# Mutations at the interface between a minibinder and HPr

## The starting design

The starting design is a helical minibinder of 83 residues that rests its first and third helices against the phosphocarrier protein HPr from Microbacteriaceae. All structures and binding outcomes described here are computed; none comes from an experiment.

Target sequence: METSEGVDVISAEVIVGSKSGLHARPAAMVVALAGTLDPPVTLRKPDGLAVNARSIVKVLSQNFCYGDLVVVEATGDGAEDSVREMAELVARELEEDDAIVDAIEASD

Starting binder: PSKAELLAEIERHIDDSTALIMRNPGDARRGLRLIRDFNREFERRWRRLDGAPTPAEAAEERMLLRIHRQVVDILEDEIRRHQ

Predicted structure:
């Protein structure tokens, strides 16, 4: 799939704000938001390979910890909005009391 | 099906079931049941396949079992919160 037809990769760097890292509920919330974003986003560590943020398995396998720098990327029309929304979610403290559905609704 | 194909199948099933539940929190109980039932079937199928898994396949199986437990915990918490 080509990513360079006159459209640059949009990226943002963000620090994981959830004390548990992107595990458990924070991971589920990330995946839920990713499912609503078009274009889709990927997540990676600065030196790592990108993974589809829509996959709970791949997000959990990355082992993103509290305080880690995460690079959020997307291409295509709307990539700036997709990247911004995901970066904002990743930066939040996502522990505990928010329902996962509320995270999806907040991204509208 | 090969061991690698079964691993890909369970990964897709976990991803698909999680996505459905996130869209429809009222379905969390059904989603949890689907994930648990599929994992149980996966373990039966995994043990019946001939040949030893490669080291990569064995490591992936362990990772997927760990992730399955995390997903179950997430869904149980969601059921408690959401009714």
């Amino acid at each position: 799939m080509e990513t360079s037809e006159g459209v640059d990769v949009i990226s943002a760097e963000v620090i994981v704000g959830s004390k548990s890292g992107l595990h458990a509920r924070p991971a589920a919330m990330v995946v839920a938001l990713a499912g609503t974003l078009d274009p889709p986003v990927t997540l990676r560590k600065p030196d790592g390979l990108a993974v589809n943020a829509r996959s709970i398995v791949k997000v959990l396998s990355q082992n993103f910890c509290y305080g880690d720098l995460v690079v959020v990327e997307a291409t295509g029309d709307g990539a700036e909005d997709s990247v911004r929304e995901m970066a904002e979610l990743v930066a939040r403290e996502l522990e505990e009391d928010d329902a996962i559905v509320d995270a999806i609704e907040a991204s509208d | 099906p090969s061991k690698a194909e079964l691993l890909a199948e369970i990964e897709r099933h976990i991803d698909d079931s999680t996505a459905l539940i996130m869209r429809n929190p009222g379905d969390a109980r059904r989603g949890l049941r689907l994930i648990r039932d599929f994992n149980r079937e996966f373990e039966r199928r995994w043990r019946r396949l001939d040949g030893a898994p490669t080291p990569a396949e064995a490591a992936e199986e362990r990772m997927l079992l760990r992730i399955h437990r995390q997903v179950v915990d997430i869904l149980e918490d969601e059921i408690r919160r959401h009714q």

On the binder's first helix, Glu11 forms a salt bridge with target Lys58 and joins Ile14 against target Val57. Asp15 hydrogen-bonds to target Ser55 and the backbone of Ile56 and Val57. Thr18 lies against target Ile56, and Met22 against Ala28 and Ala32.

On the third helix, Met63, Ile67, Gln70 and Val71 together cover target Ile56, Val57, Leu60 and Ser61. Ile74 meets target Ala24 and Ala28, while Arg81 pairs with target Asp97 near the like-charged Arg25.

Each mutant is built from, and compared with, the best design so far, called the incumbent. Mutations always refer to binder residues.

## Leu64Phe/Ile67Ala

Leu64Phe/Ile67Ala is predicted to bind worse. In the incumbent, Leu64 only grazes target Val57, whereas Ile67 sits against Val57, Leu60 and Ser61. The mutant cannot be placed reliably on the target. Alanine may leave this largely hydrophobic patch uncovered, or phenylalanine may crowd its edge.

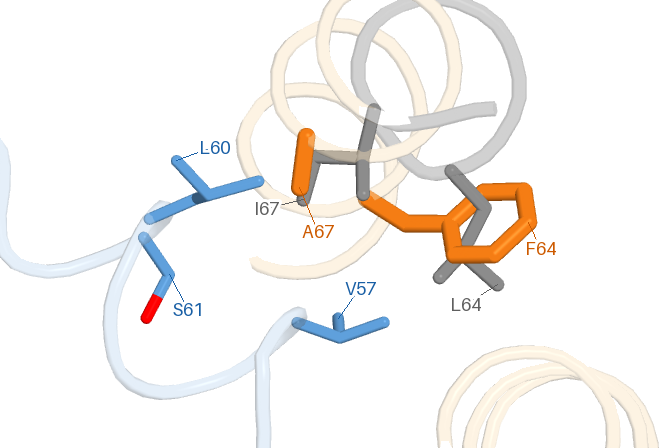
Leu64Phe/Ile67Ala beside target Val57, Leu60 and Ser61, with old side chains in gray, new ones in orange and target residues in blue. Here and below, any dashes link polar atoms that lie close in one sampled model; only those that persist from model to model count as bonds in the text.

## Thr18Asp

For Thr18Asp, the predicted effect is strongly negative. Threonine contacts target Ile56, but with aspartate no dependable pose emerges. A carboxylate against this nonpolar surface would probably shed water without gaining a polar partner.

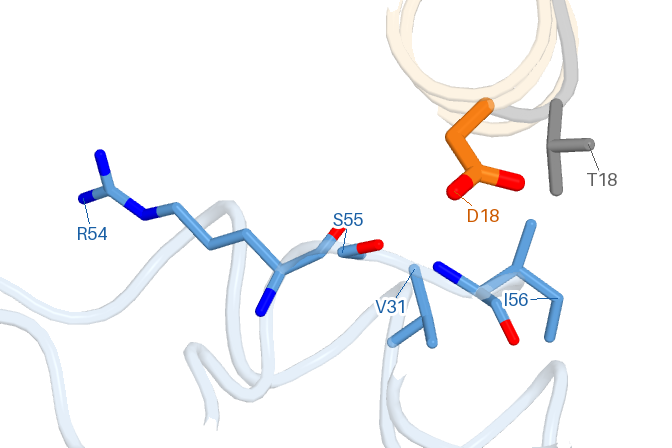
Thr18Asp, laid onto the earlier design's pose, near target Val31, Ser55 and Ile56.

## Ile74Leu/Glu78Ala

Predicted affinity falls with Ile74Leu/Glu78Ala. Ile74 covers target Ala24 and Ala28, and Glu78, also on the third helix, has no stable target partner. The mutant's placement is uncertain, so it is unclear whether leucine's different branching or the lost charge matters more.

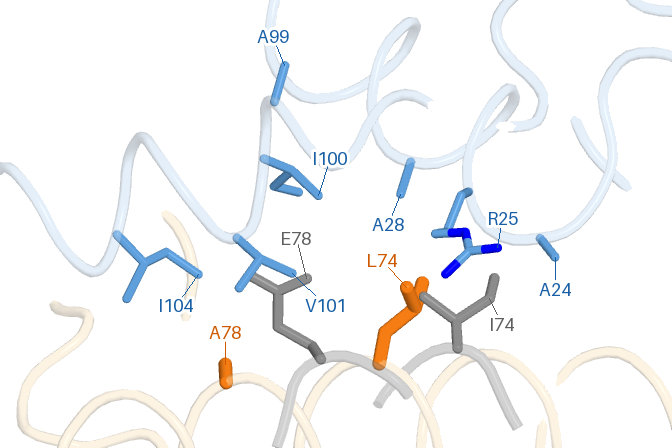
Ile74Leu/Glu78Ala with target residues including Ala24, Arg25 and Ala28.

## Thr18Phe

Thr18Phe is predicted to bind far better and becomes the incumbent. Where threonine reached only target Ile56, the ring also spans Ala28 and Val31. The binder shifts, and its Met22 loses contact with Ala28. Phenylalanine appears to fill a hydrophobic space between two target helices, which would also explain why aspartate fares poorly here.

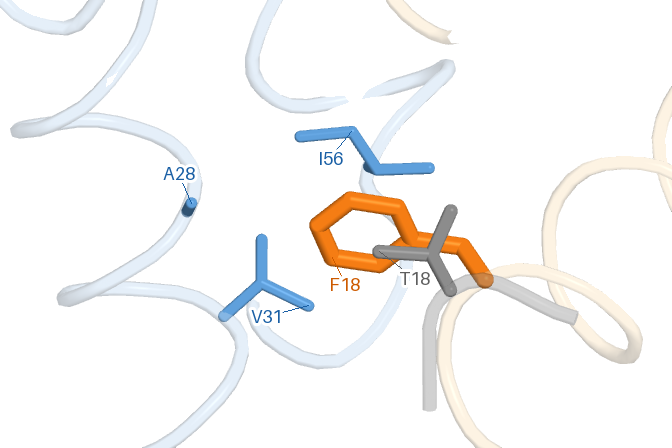
Thr18Phe against target Ala28, Val31 and Ile56.

## Arg81Ala

Arg81Ala is predicted to be tolerated, with little change in binding, and is not retained. In the incumbent, Arg81 lies against target Arg25; alanine makes no lasting contact. Relief of charge repulsion may offset the lost packing, or this peripheral contact may simply matter little.

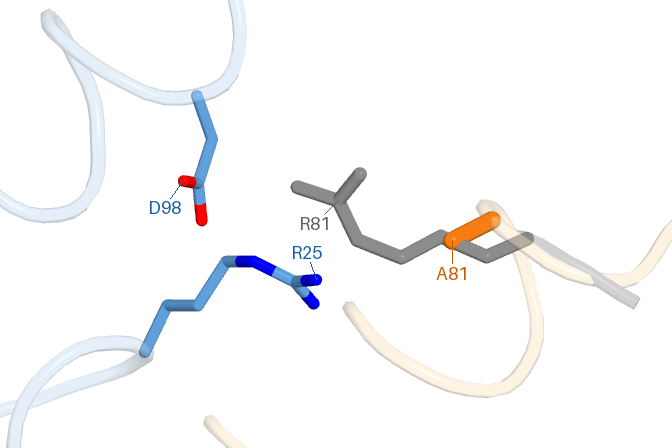
Arg81Ala near target Arg25 and Asp98.

## Asp15Trp/Gln70Leu

The pair Asp15Trp/Gln70Leu is predicted to be severely damaging. Gln70 merely brushes target Leu60, while Asp15 hydrogen-bonds to Ser55 and the backbone of Ile56 and Val57. No trustworthy pose is found for the mutant. Bulky tryptophan cannot accept those bonds, making it the likelier cause, although the mutations are not separated.

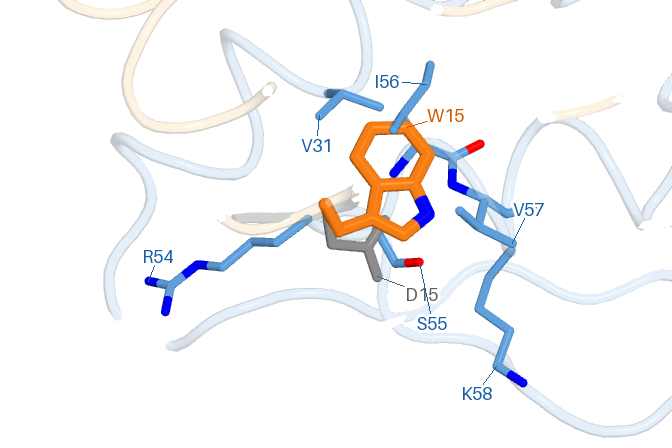
Asp15Trp, laid onto the earlier design's pose, beside target Ser55, Ile56 and Val57.

## Ile67Val

Ile67Val leaves predicted affinity about the same, and the incumbent stays. Valine keeps target Val57 and Leu60 but loses Ser61. Elsewhere, binder Met22 gains contact with target Ile100, and Arg81 hydrogen-bonds to the backbone of target Glu96. The smaller branched side chain seems sufficient for this patch.

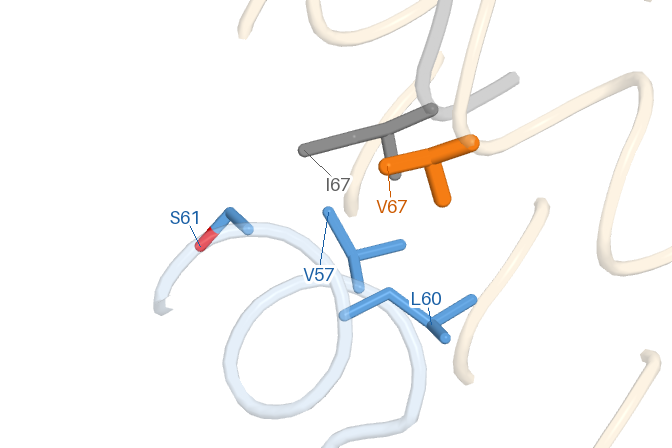
Ile67Val beside target Val57, Leu60 and Ser61.

## Lys3Arg/Pro25Val

Lys3Arg/Pro25Val is predicted to improve binding, and both mutations are carried forward. Neither lysine nor arginine at position 3, on the first helix, engages the target consistently. Pro25, in a loop, has no stable partner either, and valine only skims target Ile104. The pose shifts, but these contacts do not explain the gain, and neither mutation can be credited alone.

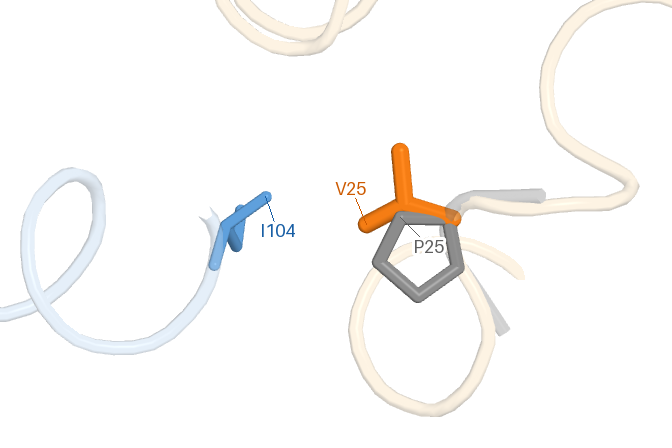
Pro25Val near target Ile104, with the old binder laid onto the new pose.

## Phe18Val

With Phe18Val, predicted affinity falls sharply. Valine retains target Ile56 but gives up Ala28 and Val31. The binder moves, and its Met22 picks up target Ala32. Valine is close to threonine in size, so hydrophobicity alone seems insufficient here: the side chain also needs reach.

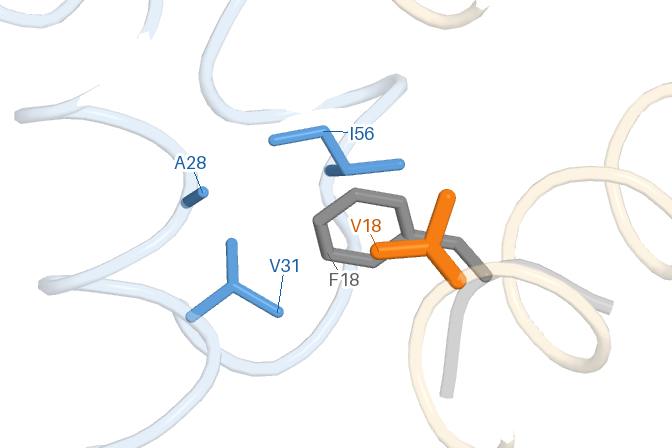
Phe18Val with target Ala28, Val31 and Ile56.

## Ile74Ala/Asp77Pro

Ile74Ala/Asp77Pro is predicted to impair binding greatly. Alanine still touches target Ala24, as isoleucine did, and neither residue at position 77 holds a target contact. Binder Arg81, however, loses target Arg25. Proline lacks the amide hydrogen needed within a helix and may distort the third helix, though the reduced bulk at position 74 could also contribute.

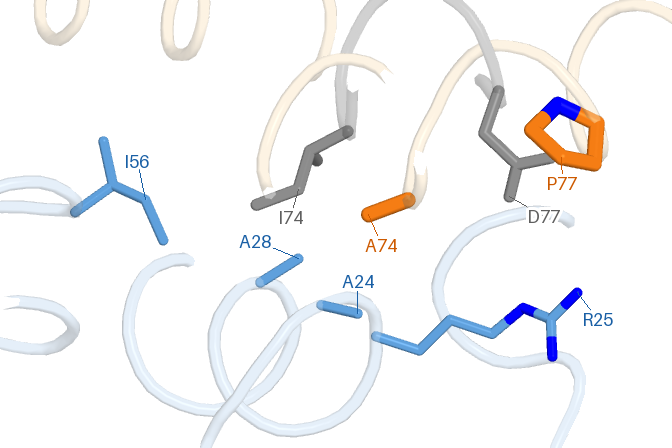
Ile74Ala/Asp77Pro near target Ala24, Arg25, Ala28 and Ile56.

## Ile67Val on the Lys3Arg/Pro25Val background

On the present incumbent, Ile67Val is predicted to be neutral and is not adopted. Valine again holds target Val57 and Leu60 while releasing Ser61, and binder Arg81 gains contact with target Asp97. Isoleucine's extra carbon appears to add little.

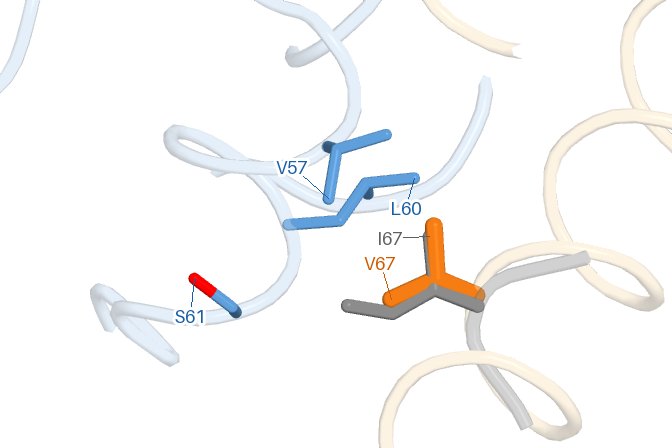
Ile67Val with target Val57, Leu60 and Ser61.

## Asp15Val

The predicted effect of Asp15Val is negative. Valine still rests on target Ser55 and Val57, but the hydrogen bonds to Ser55 and to the backbone of Ile56 and Val57 disappear, and the pose shifts. Those backbone amides lie at the start of a target helix, where a carboxylate makes a natural cap. Nonpolar packing apparently cannot replace it.

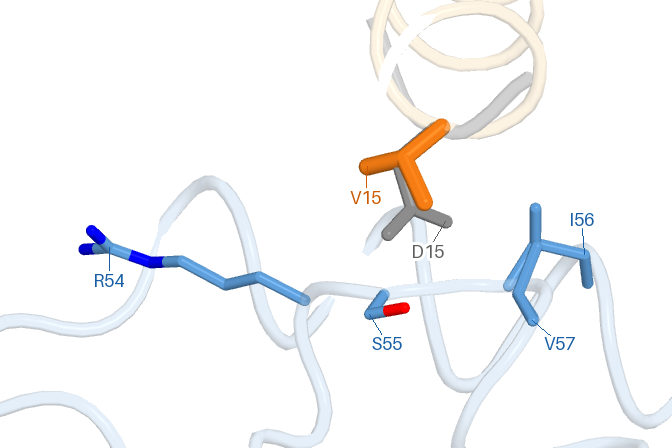
Asp15Val beside target Ser55, Ile56 and Val57.

## Glu11Pro/Gln70Phe

Glu11Pro/Gln70Phe is predicted to bind much worse. Proline keeps contact with target Val57 but forfeits the salt bridge to Lys58, while phenylalanine settles on target Leu60, which glutamine hardly reached. The binder repositions. The lost ion pair and strain in the first helix are plausible causes, but the ring may also be unfavorable.

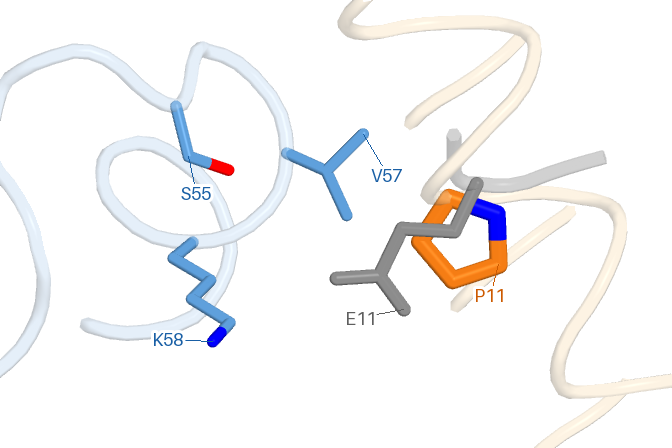
Glu11Pro near target Ser55, Val57 and Lys58.

## Ala19Pro/Ile67Val

Ala19Pro/Ile67Val is predicted to be advantageous and becomes the incumbent. Position 19, on the first helix, has no persistent target contact before or after. The pose shifts, and valine now meets target Val57, Leu60 and Ser61, as isoleucine did. Because Ile67Val alone was neutral on the same background, the gain probably involves Pro19, alone or together with valine. It might adjust the helix beside Phe18, but the contacts show no mechanism.

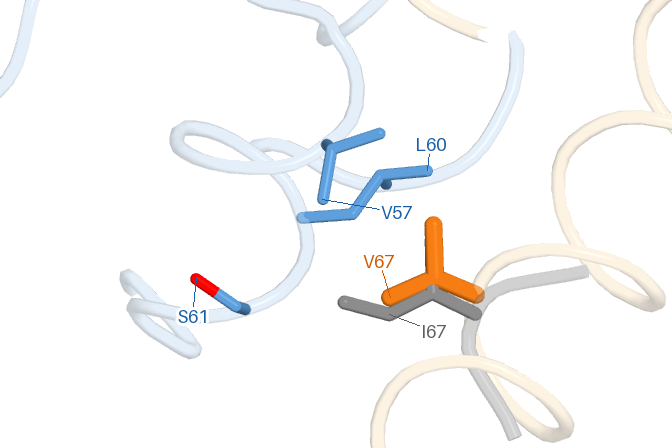
Ile67Val against target Val57, Leu60 and Ser61.

## Asp15Thr/Val71Met

Predicted affinity falls steeply for Asp15Thr/Val71Met. Asp15 normally caps the target helix, and Val71 lies against target Ile56; the mutant has no well-defined pose. Neutral threonine may be a poor substitute for the carboxylate, consistent with the other replacements at position 15, and the longer methionine may crowd Ile56.

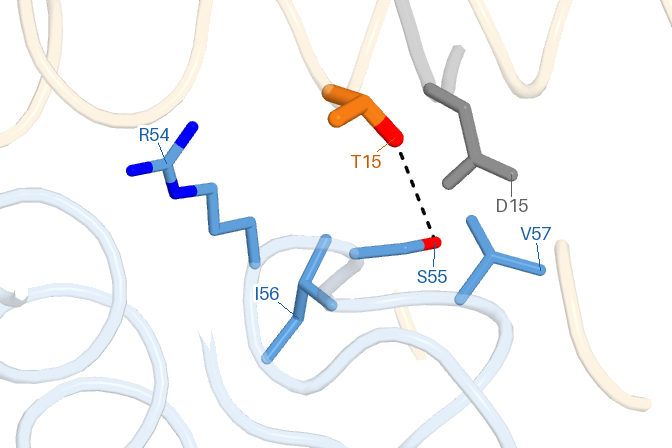
Asp15Thr near target Ser55, Ile56 and Val57.

## Phe18Met/Val67Ile

Phe18Met/Val67Ile is predicted to be highly damaging. Methionine keeps target Ala28 and Ile56 but misses Val31, and isoleucine keeps Val57 and Leu60 but not Ser61. As the pose shifts, binder Met63 also loses target Ser61, while Met22 gains target Ile100 and Ile74 gains Ala28. Since isoleucine and valine were interchangeable earlier, loss of the ring is the likelier cause, although Pro19 may have altered the preference at position 67.

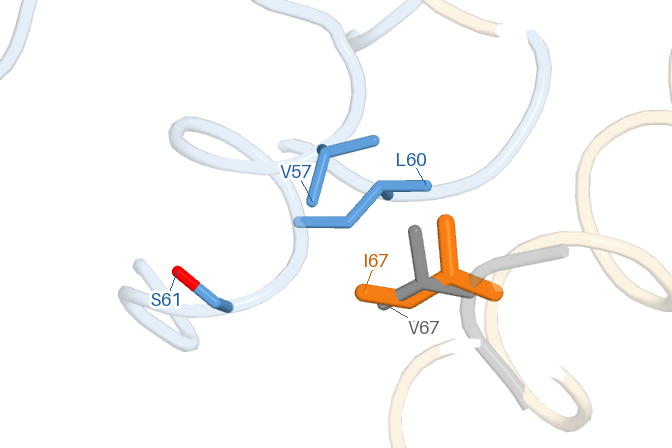
Val67Ile beside target Val57, Leu60 and Ser61.

## The final design

The best design carries Lys3Arg/Thr18Phe/Ala19Pro/Pro25Val/Ile67Val. It is predicted to bind far better than the starting design, and its interface is modelled with confidence.

Final binder: PSRAELLAEIERHIDDSFPLIMRNVGDARRGLRLIRDFNREFERRWRRLDGAPTPAEAAEERMLLRVHRQVVDILEDEIRRHQ

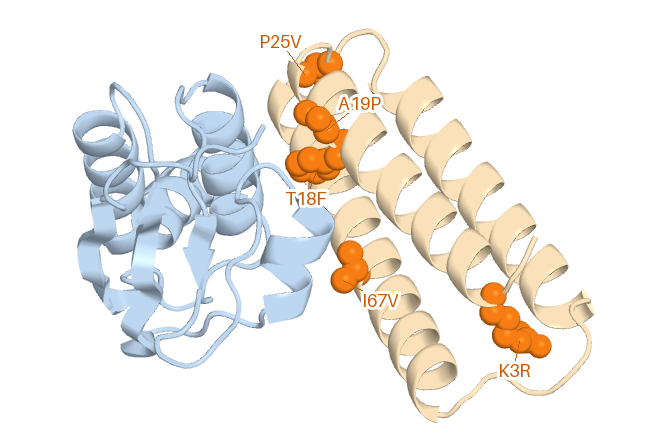
The final complex, with the target in pale blue, the binder in pale orange and side chains that differ from the start as orange spheres.

## What HPr wants from a binder

The predictions favor a large aromatic side chain at binder position 18, spanning target Ala28, Val31 and Ile56, and an aspartate at position 15, capping the helix that begins after target Ser55. Around these, the favored design keeps Glu11 paired with target Lys58 and branched hydrophobic residues at positions 14, 67, 71 and 74, covering target Val57, Leu60, Ile56 and Ala24. Valine or isoleucine can serve at 67, and Arg81 appears dispensable.

The predictions disfavor a small or negatively charged residue at position 18 and loss of the carboxylate at 15. Paired mutants also suggest caution with alanine at 67 or 74 and proline at 11 or 77, although the favored proline at 19 shows that its effect depends on where it sits.